Target: hemerythrin-like domain-containing protein from Pseudomonadota.

Target sequence: MAAAAKSSSAKSKSAKPRKATRRTGTRDPLAIRLLKQDHREVEKMFDEYEQLESDSEKQALFDKIALALKVHTRIEEEILYPESRGEVEDDLIDEAYVEHDGAKKLIAEIEAMKPGQEFYDAKVKVLGEYIKHHVKEEEQPGGFFAQAKKGDEDLEAMGERLKARKEELMTQMAGKAAH

Starting minibinder sequence: NVEEKFKEFMEALEEYKDDKEVYDFLMIPLKNLESKYEKYGGSSEKMEKIIEKQFPIIIDLAFKLAKYVLKKRKKKQ

In silico complex, binder last:
């Protein structure tokens, strides 16, 4: 008689509310959704770049690509990566910083050039391949995002902070470029 | 395959060894790798292994860059 009462109450208290909450977002939590959307937007811009012939259009689109990447890498380095310590393998986090550093250097090299120079388009293509690899490492099964989702960090709350920081940085950096 | 891509990249470097501008441009991915070793190498065995994992990725980029440049140079001739 006593054994049946104990097992019923223990099971229903600890499991269902959390599982139901996570399952209402059958898609990824906000942090991951926002970062994946950034990845898709940048990938689309690299694809669009390959169709351009005008130097002025190439300059304008590359400036958008560079802004997007600078903001994206900064919110990851300020919020996602530090808060993923202990949840995501240190090797994946350290690799992500190294990949960000390589991309930032190449962005700076391209920014020091002008469209129409012999190797400009080739450098933009190399940057696109760097970013494609980095995106794959974060999104693949067992990768950064998969490990972050298995951890205890609150990816919805983090998503709100990432979103707010992204908007702030976009305003700051876009304002400076216009001046 | 990394080994095949490395061989083709090295062949492109040899083809343009006397064209400083092309040679220096083709070397950009390897210079990027070198700079990672300078910044992070020697900090720990773990960091050296992480940078070594970048090698096949950098070779893939170098290979694609060589193909792109060689195609563009043939088009100009």
């Amino acid at each position: 008689m006593a054994a049946a009462a104990k097992s019923s109450s223990a099971k229903s208290k600890s499991a269902k509310p959390r599982k139901a909450t996570r399952r209402t977002g059958t898609r990824d939590p906000l942090a991951i959704r926002l970062l994946k959307q950034d990845h898709r937007e940048v990938e689309k811009m690299f694809d669009e770049y390959e169709q351009l012939e005008s130097d002025s259009e190439k300059q304008a689109l590359f400036d958008k690509i560079a802004l997007a990447l600078k903001v994206h890498t900064r919110i990851e380095e300020e919020i996602l990566y530090p808060e993923s310590r202990g949840e995501v393998e240190d090797d994946l986090i350290d690799e992500a910083y190294v990949e960000h550093d390589g991309a930032k250097k190449l962005i700076a090299e391209i920014e020091a050039m002008k469209p129409g120079q012999e190797f400009y388009d080739a450098k933009v293509k190399v940057l696109g391949e760097y970013i494609k690899h980095h995106v794959k490492e974060e999104e693949q099964p067992g990768g950064f995002f998969a490990q972050a989702k298995k951890g205890d960090e609150d990816l919805e709350a983090m998503g709100e902070r990432l979103k707010a920081r992204k908007e702030e940085l976009m305003t700051q950096m876009a304002g400076k470029a216009a001046h | 395959n990394v080994e095949e891509k490395f061989k083709e990249f090295m062949e492109a470097l040899e083809e343009y060894k006397d064209d400083k501008e092309v040679y220096d441009f083709l070397m950009i991915p390897l210079k990027n790798l070198e700079s990672k070793y300078e910044k992070y190498g020697g900090s720990s065995e773990k960091m050296e292994k992480i940078i070594e994992k970048q090698f096949p990725i950098i070779i893939d980029l170098a290979f694609k860059l060589a193909k792109y440049v060689l195609k563009k140079r043939k088009k100009k001739q």

Every structure and binding outcome here is a computed prediction, not a measurement.

## Mutant 1: F25M

F25M is predicted to impair binding severely. On binder helix 2, F25 rests against target F119, A122 and K123, whereas the methionine mutant cannot be placed reliably on the target. This patch probably needs a broad, rigid ring that a flexible chain cannot replace.

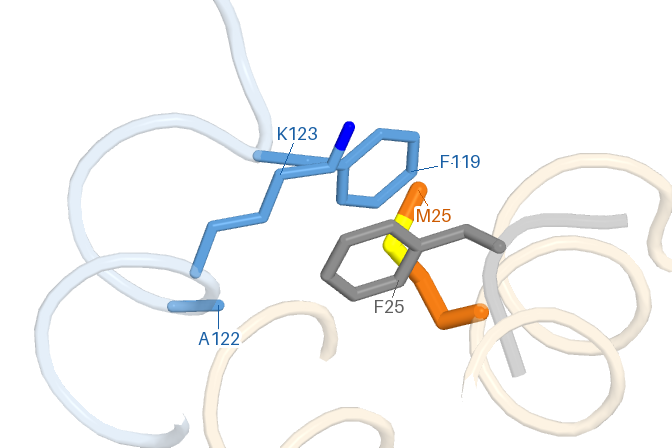
F25M on the earlier pose, with the old side chain gray, the new one orange and target F119, A122 and K123 blue. Dashes in these pictures mark polar contacts in a single prediction; the text follows the consensus of the predictions, so the two can differ.

## Mutant 2: Q54R

The predicted effect of Q54R, on helix 3, is strongly negative. The glutamine hydrogen-bonds to target E99. Arginine could in principle pair with that acid, but no dependable binding mode emerges, perhaps because the longer side chain does not fit.

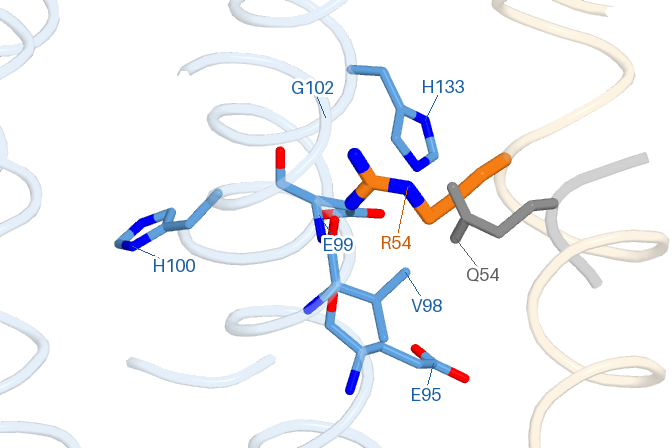
Q54R overlaid on the earlier pose, near target E95, E99 and H133.

## Mutant 3: N32I

N32I, on helix 2, is computed to be unfavorable. A hydrogen bond to target Y130 gives way to a glancing contact with target G102. Binder Q54 and I57 gain contacts with target V98 and Y130 respectively, apparently too little to repay the lost bond.

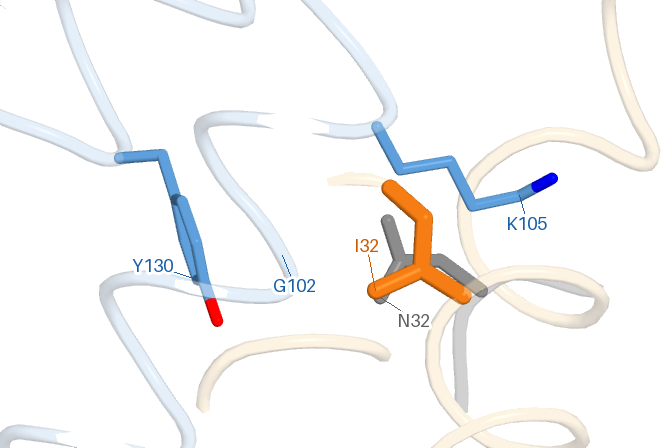
N32I beside target G102, K105 and Y130.

## Mutant 4: A62V

A62V is predicted to boost binding greatly, and this mutant replaces the starting design as the incumbent. The helix 3 alanine has no lasting target contact, and valine only grazes target V126, but the binder shifts. Binder I28 reaches target Y130, binder K39 trades its salt bridge with target D101 for contact with V98, and binder Y40 hydrogen-bonds to the backbone of target E95. Binder Q54 loses its bond to target E99. The benefit may owe more to this reseating than to the valine's own contact.

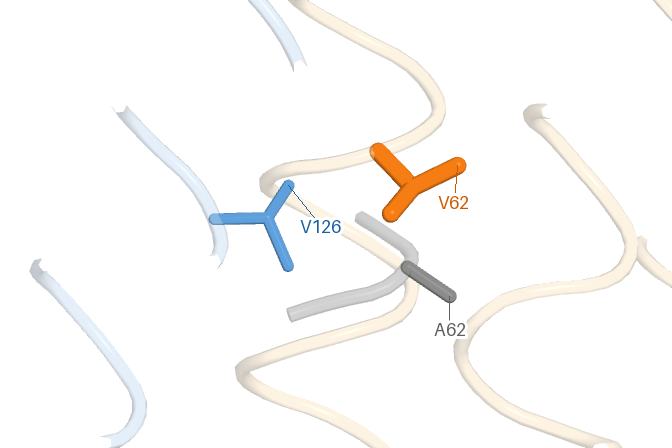
A62V next to target V126.

## Mutant 5: N32V

N32V is computed to be roughly neutral and is not kept. In the shifted pose, the asparagine leans on target Y130 without its earlier hydrogen bond, which may make it cheaper to replace. Valine meets target G102 and L106 instead. New salt bridges, including binder K31 to target E109, may offset losses such as the hydrogen bond from binder Y40.

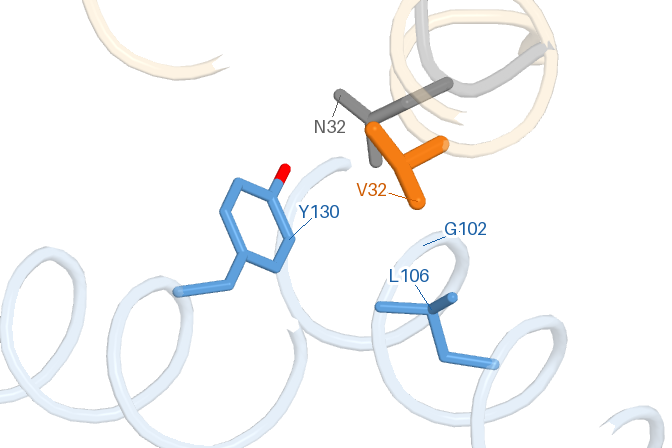
N32V among target G102, L106 and Y130.

## Mutant 6: I28L

I28L leaves predicted binding essentially unchanged, so the incumbent stays. This helix 2 side chain moves from target K123 and Y130 to L106 and V126, while binder K31 gains a salt bridge with target E109. One set of nonpolar contacts seems about as good as the other.

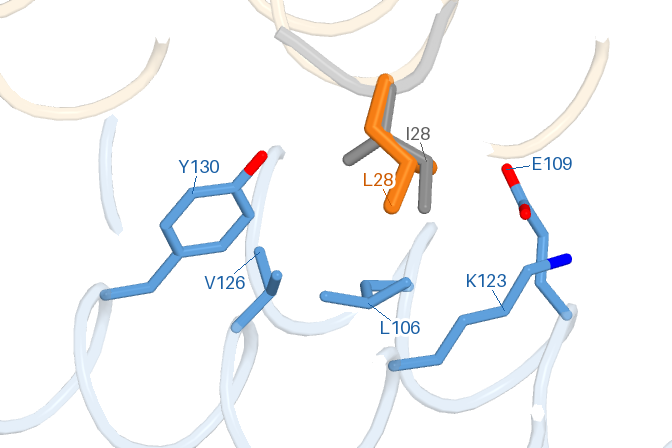
I28L with target L106, K123, V126 and Y130.

## Mutant 7: V22I

V22I, on helix 2, is predicted to diminish binding. Both side chains lie against target F119, so the contacts do not explain the loss. The extra methyl group may crowd an already close fit.

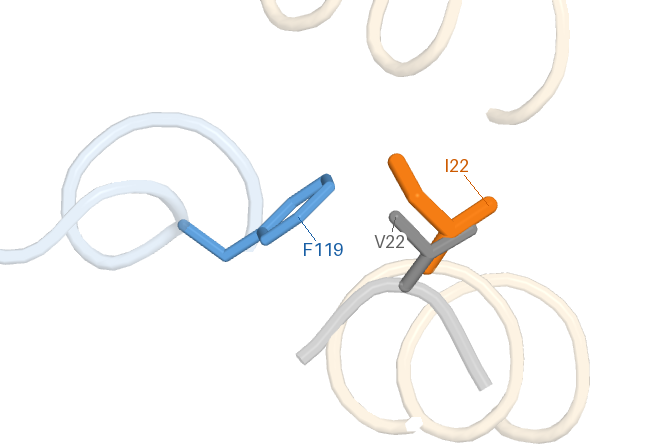
V22I beside target F119.

## Mutant 8: K31M

For K31M, on helix 2, the predicted effect is sharply negative. Neither residue holds a lasting target contact, yet binder Y40 loses its hydrogen bond and packing with target E95. The cause is unclear, although the lysine pairs with target E109 in other mutants, hinting that its charge matters.

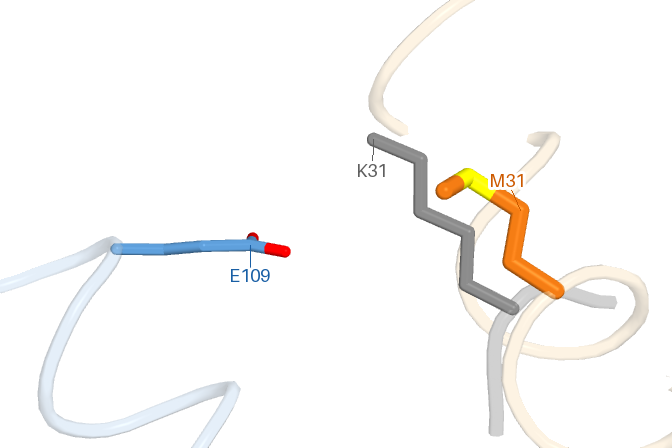
K31M and target E109.

## Mutant 9: Y40W

Y40W is predicted to improve binding and joins A62V in the incumbent. Like tyrosine, this helix 2 tryptophan covers target D94, E95 and V98, but it hydrogen-bonds to D91 instead of the E95 backbone. Binder K39 gains a salt bridge with target D94, and binder Q54 a hydrogen bond to target E95. The indole plausibly suits this acidic stretch by combining a wide face with a hydrogen-bond donor.

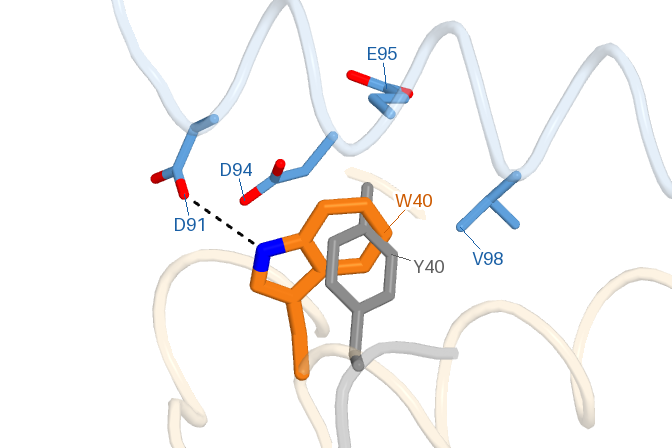
Y40W with target D91, D94, E95 and V98.

## Mutant 10: V22T

V22T is computed to be highly unfavorable. Valine sits against target F119, while the threonine mutant has no trustworthy placement. Since the two residues are similar in shape, the likely problem is a hydroxyl where the target's ring favors a methyl group.

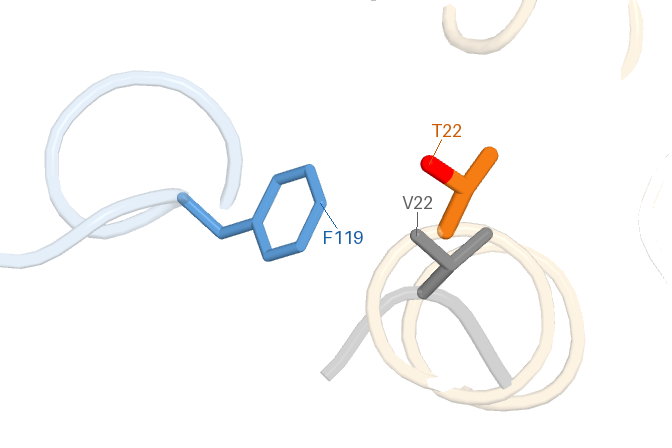
V22T next to target F119.

## Mutant 11: R73G

A large negative effect is predicted for R73G. The change removes a salt bridge from helix 3 to target E118, and the binder's position becomes uncertain. Glycine also tends to destabilize helices, so lost charge and lost rigidity may both contribute.

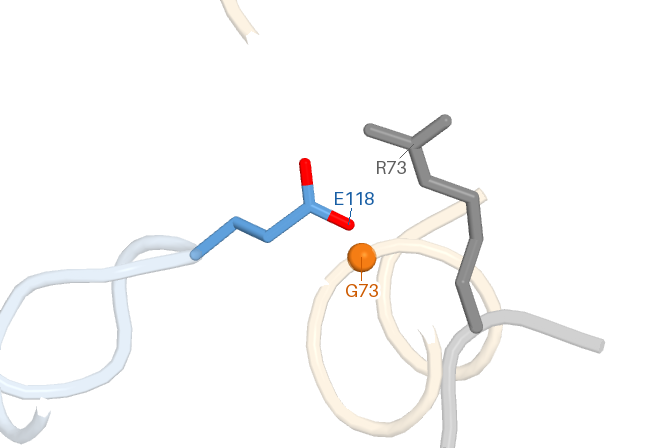
R73G superimposed on the earlier pose, with target E118.

## Mutant 12: E21L and N32F

Together, E21L and N32F are computed to be favorable, and both helix 2 changes enter the incumbent. Binder L21 keeps the contact with target F119 and adds E118, while binder F32 keeps target Y130 and adds G102. Binder K31 also pairs with target E109, though binder I28 leaves target Y130. Removing an acid near target E118 and offering an aromatic partner to target Y130 could each help, but neither change is tested alone.

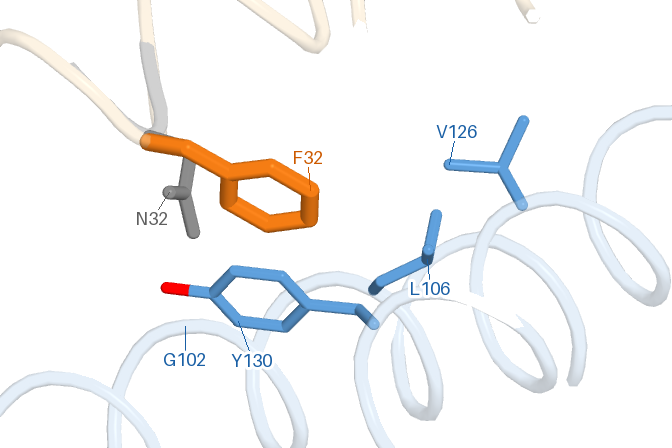
N32F among target G102, L106, V126 and Y130.

## Mutant 13: V22T

On the new incumbent, V22T is again predicted to impair binding severely. This time threonine stays against target F119, but binder K36 loses its contacts with target E95 and E99, and binder D24 approaches the like-charged target E109. Reaching the ring is apparently not enough when the side chain is polar.

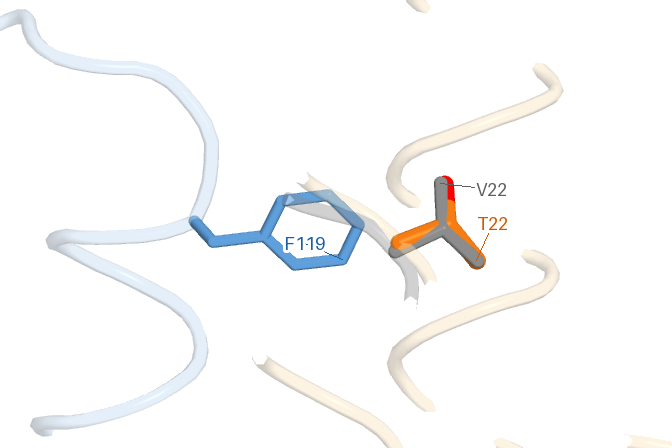
V22T alongside target F119.

## Mutant 14: K46R

K46R, on helix 3, is predicted to diminish binding greatly. Lysine forms a salt bridge with target E95, whereas arginine lies along target D91 and D94 and pairs with the latter. Binder K36 also lets go of target E95. The charge is preserved, so its placement seems to be what matters.

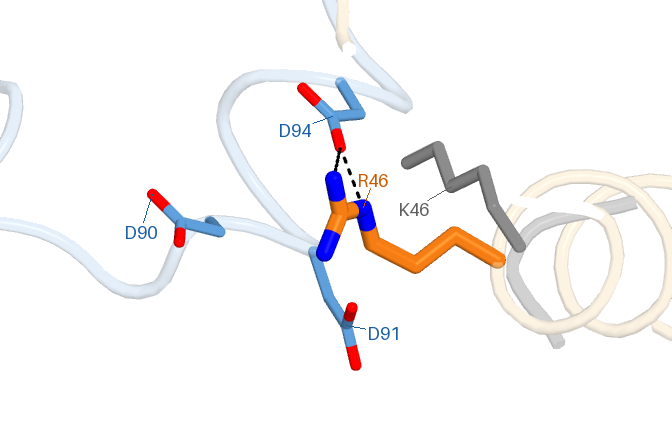
K46R with target D90, D91 and D94, the old binder overlaid on the new pose.

## Mutant 15: W40N

The predicted effect of W40N is strongly negative. Tryptophan spans target D91, D94 and E95, while asparagine makes no persistent contact, and neighboring binder K36 and K39 lose packing too. Asparagine can donate a hydrogen bond, but probably lacks the reach and surface of an aromatic ring.

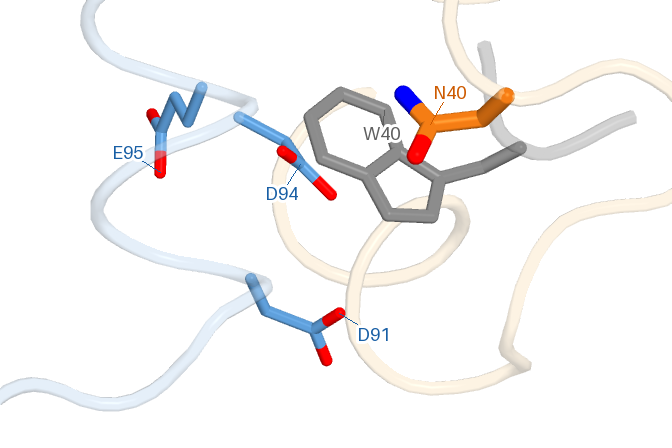
W40N near target D91, D94 and E95.

## Mutant 16: I57R

I57R, on helix 3, is computed to be very unfavorable. Neither side chain consistently touches the target in this background, so direct contacts offer no explanation. The harm may be indirect, as binder W40 loses its hydrogen bond to target D91 and binder K36 its packing with target E95 and E99.

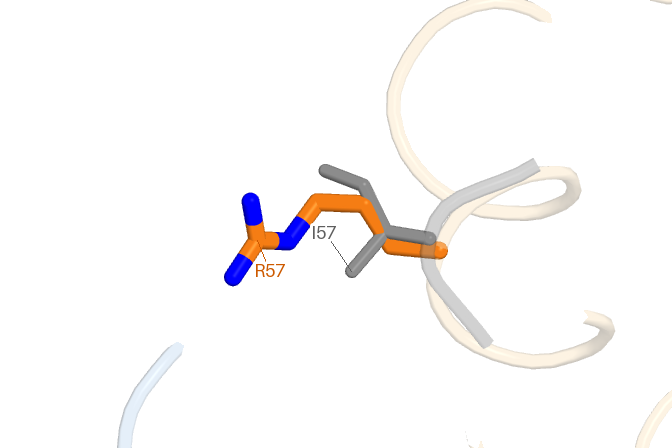
I57R, with no target residue near enough to draw.

## Mutant 17: I28L and L65E

Combining I28L with L65E is predicted to impair binding. Binder residue 28 moves from target K123 to L106. On helix 3, binder residue 65 keeps target K125 but exchanges A122 for V126. Placing a carboxylate beside nonpolar surface is a plausible cost, especially as I28L was neutral earlier, but that result comes from a different incumbent and does not settle the cause.

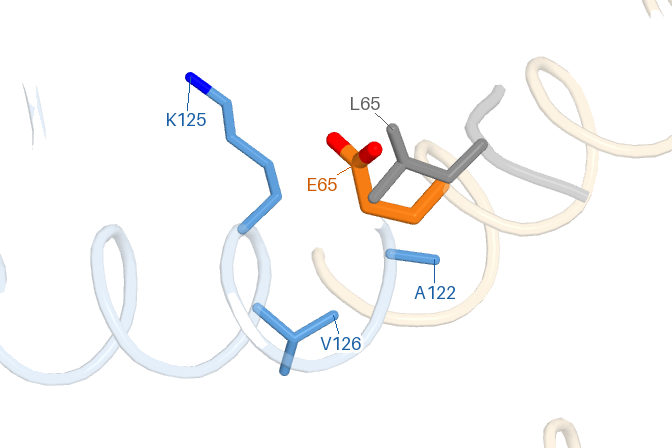
L65E beside target A122, K125 and V126.

## Mutant 18: Q54E

Q54E has a large negative predicted effect. Glutamine hydrogen-bonds to target E95 and touches target H133. Glutamate loses both interactions and sits close to target E99, where repulsion is likely. The salt bridge from binder K36 to target E99 also disappears.

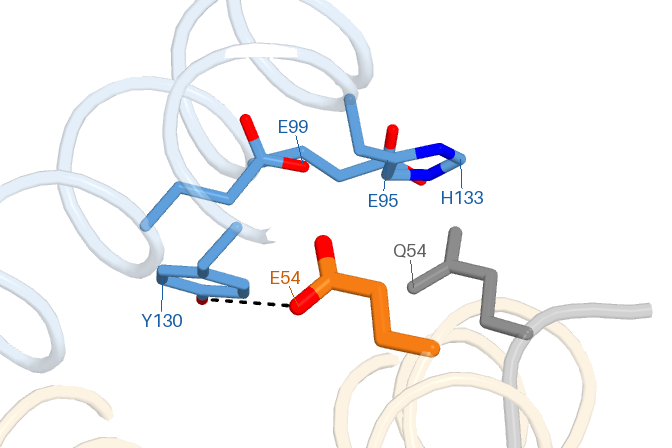
Q54E among target E95, E99, Y130 and H133.

## What the predictions favor

The best design is mutant 12, which carries E21L, N32F, Y40W and A62V. Its interface is confidently modelled, and it is predicted to bind far better than the start.

Final sequence: NVEEKFKEFMEALEEYKDDKLVYDFLMIPLKFLESKYEKWGGSSEKMEKIIEKQFPIIIDLVFKLAKYVLKKRKKKQ

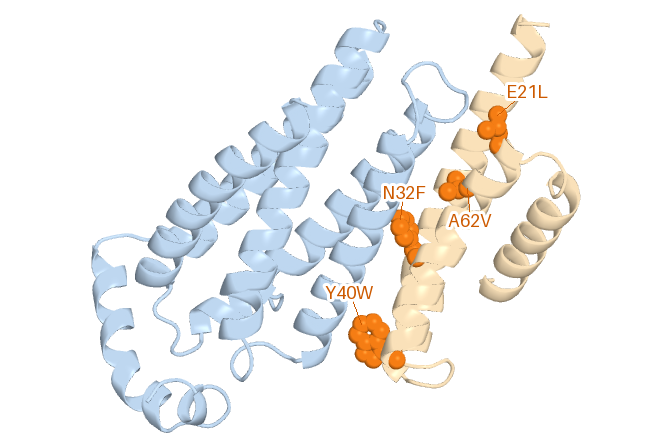
The final complex, with the target pale blue, the binder pale orange and the changed side chains as orange spheres.

The predictions favor two binder helices that cover the target's nonpolar patches and complement its acids. Around target F119, they favor phenylalanine at binder position 25 and valine at 22, with R73 pairing with target E118. Binder L61, L65 and V69 extend the nonpolar face, and valine at 62 seems to help seat it. Leucine at 21 and phenylalanine at 32 are supported only as a pair.

Along the target's acidic stretch from D91 to E99, the preferred binder residues are tryptophan at 40, neutral glutamine at 54 and lysine at 46, with K36 and K39 supplying further salt bridges. Binder K31 and I57 are worth keeping even when they show no direct contact.

The predictions disfavor a larger or polar residue at 22, loss of the rings at 25 or 40, either charge at 54, glycine at 73 and possibly an acid at 65. Even lysine to arginine is computed to be costly at 46, where it redirects a salt bridge away from target E95.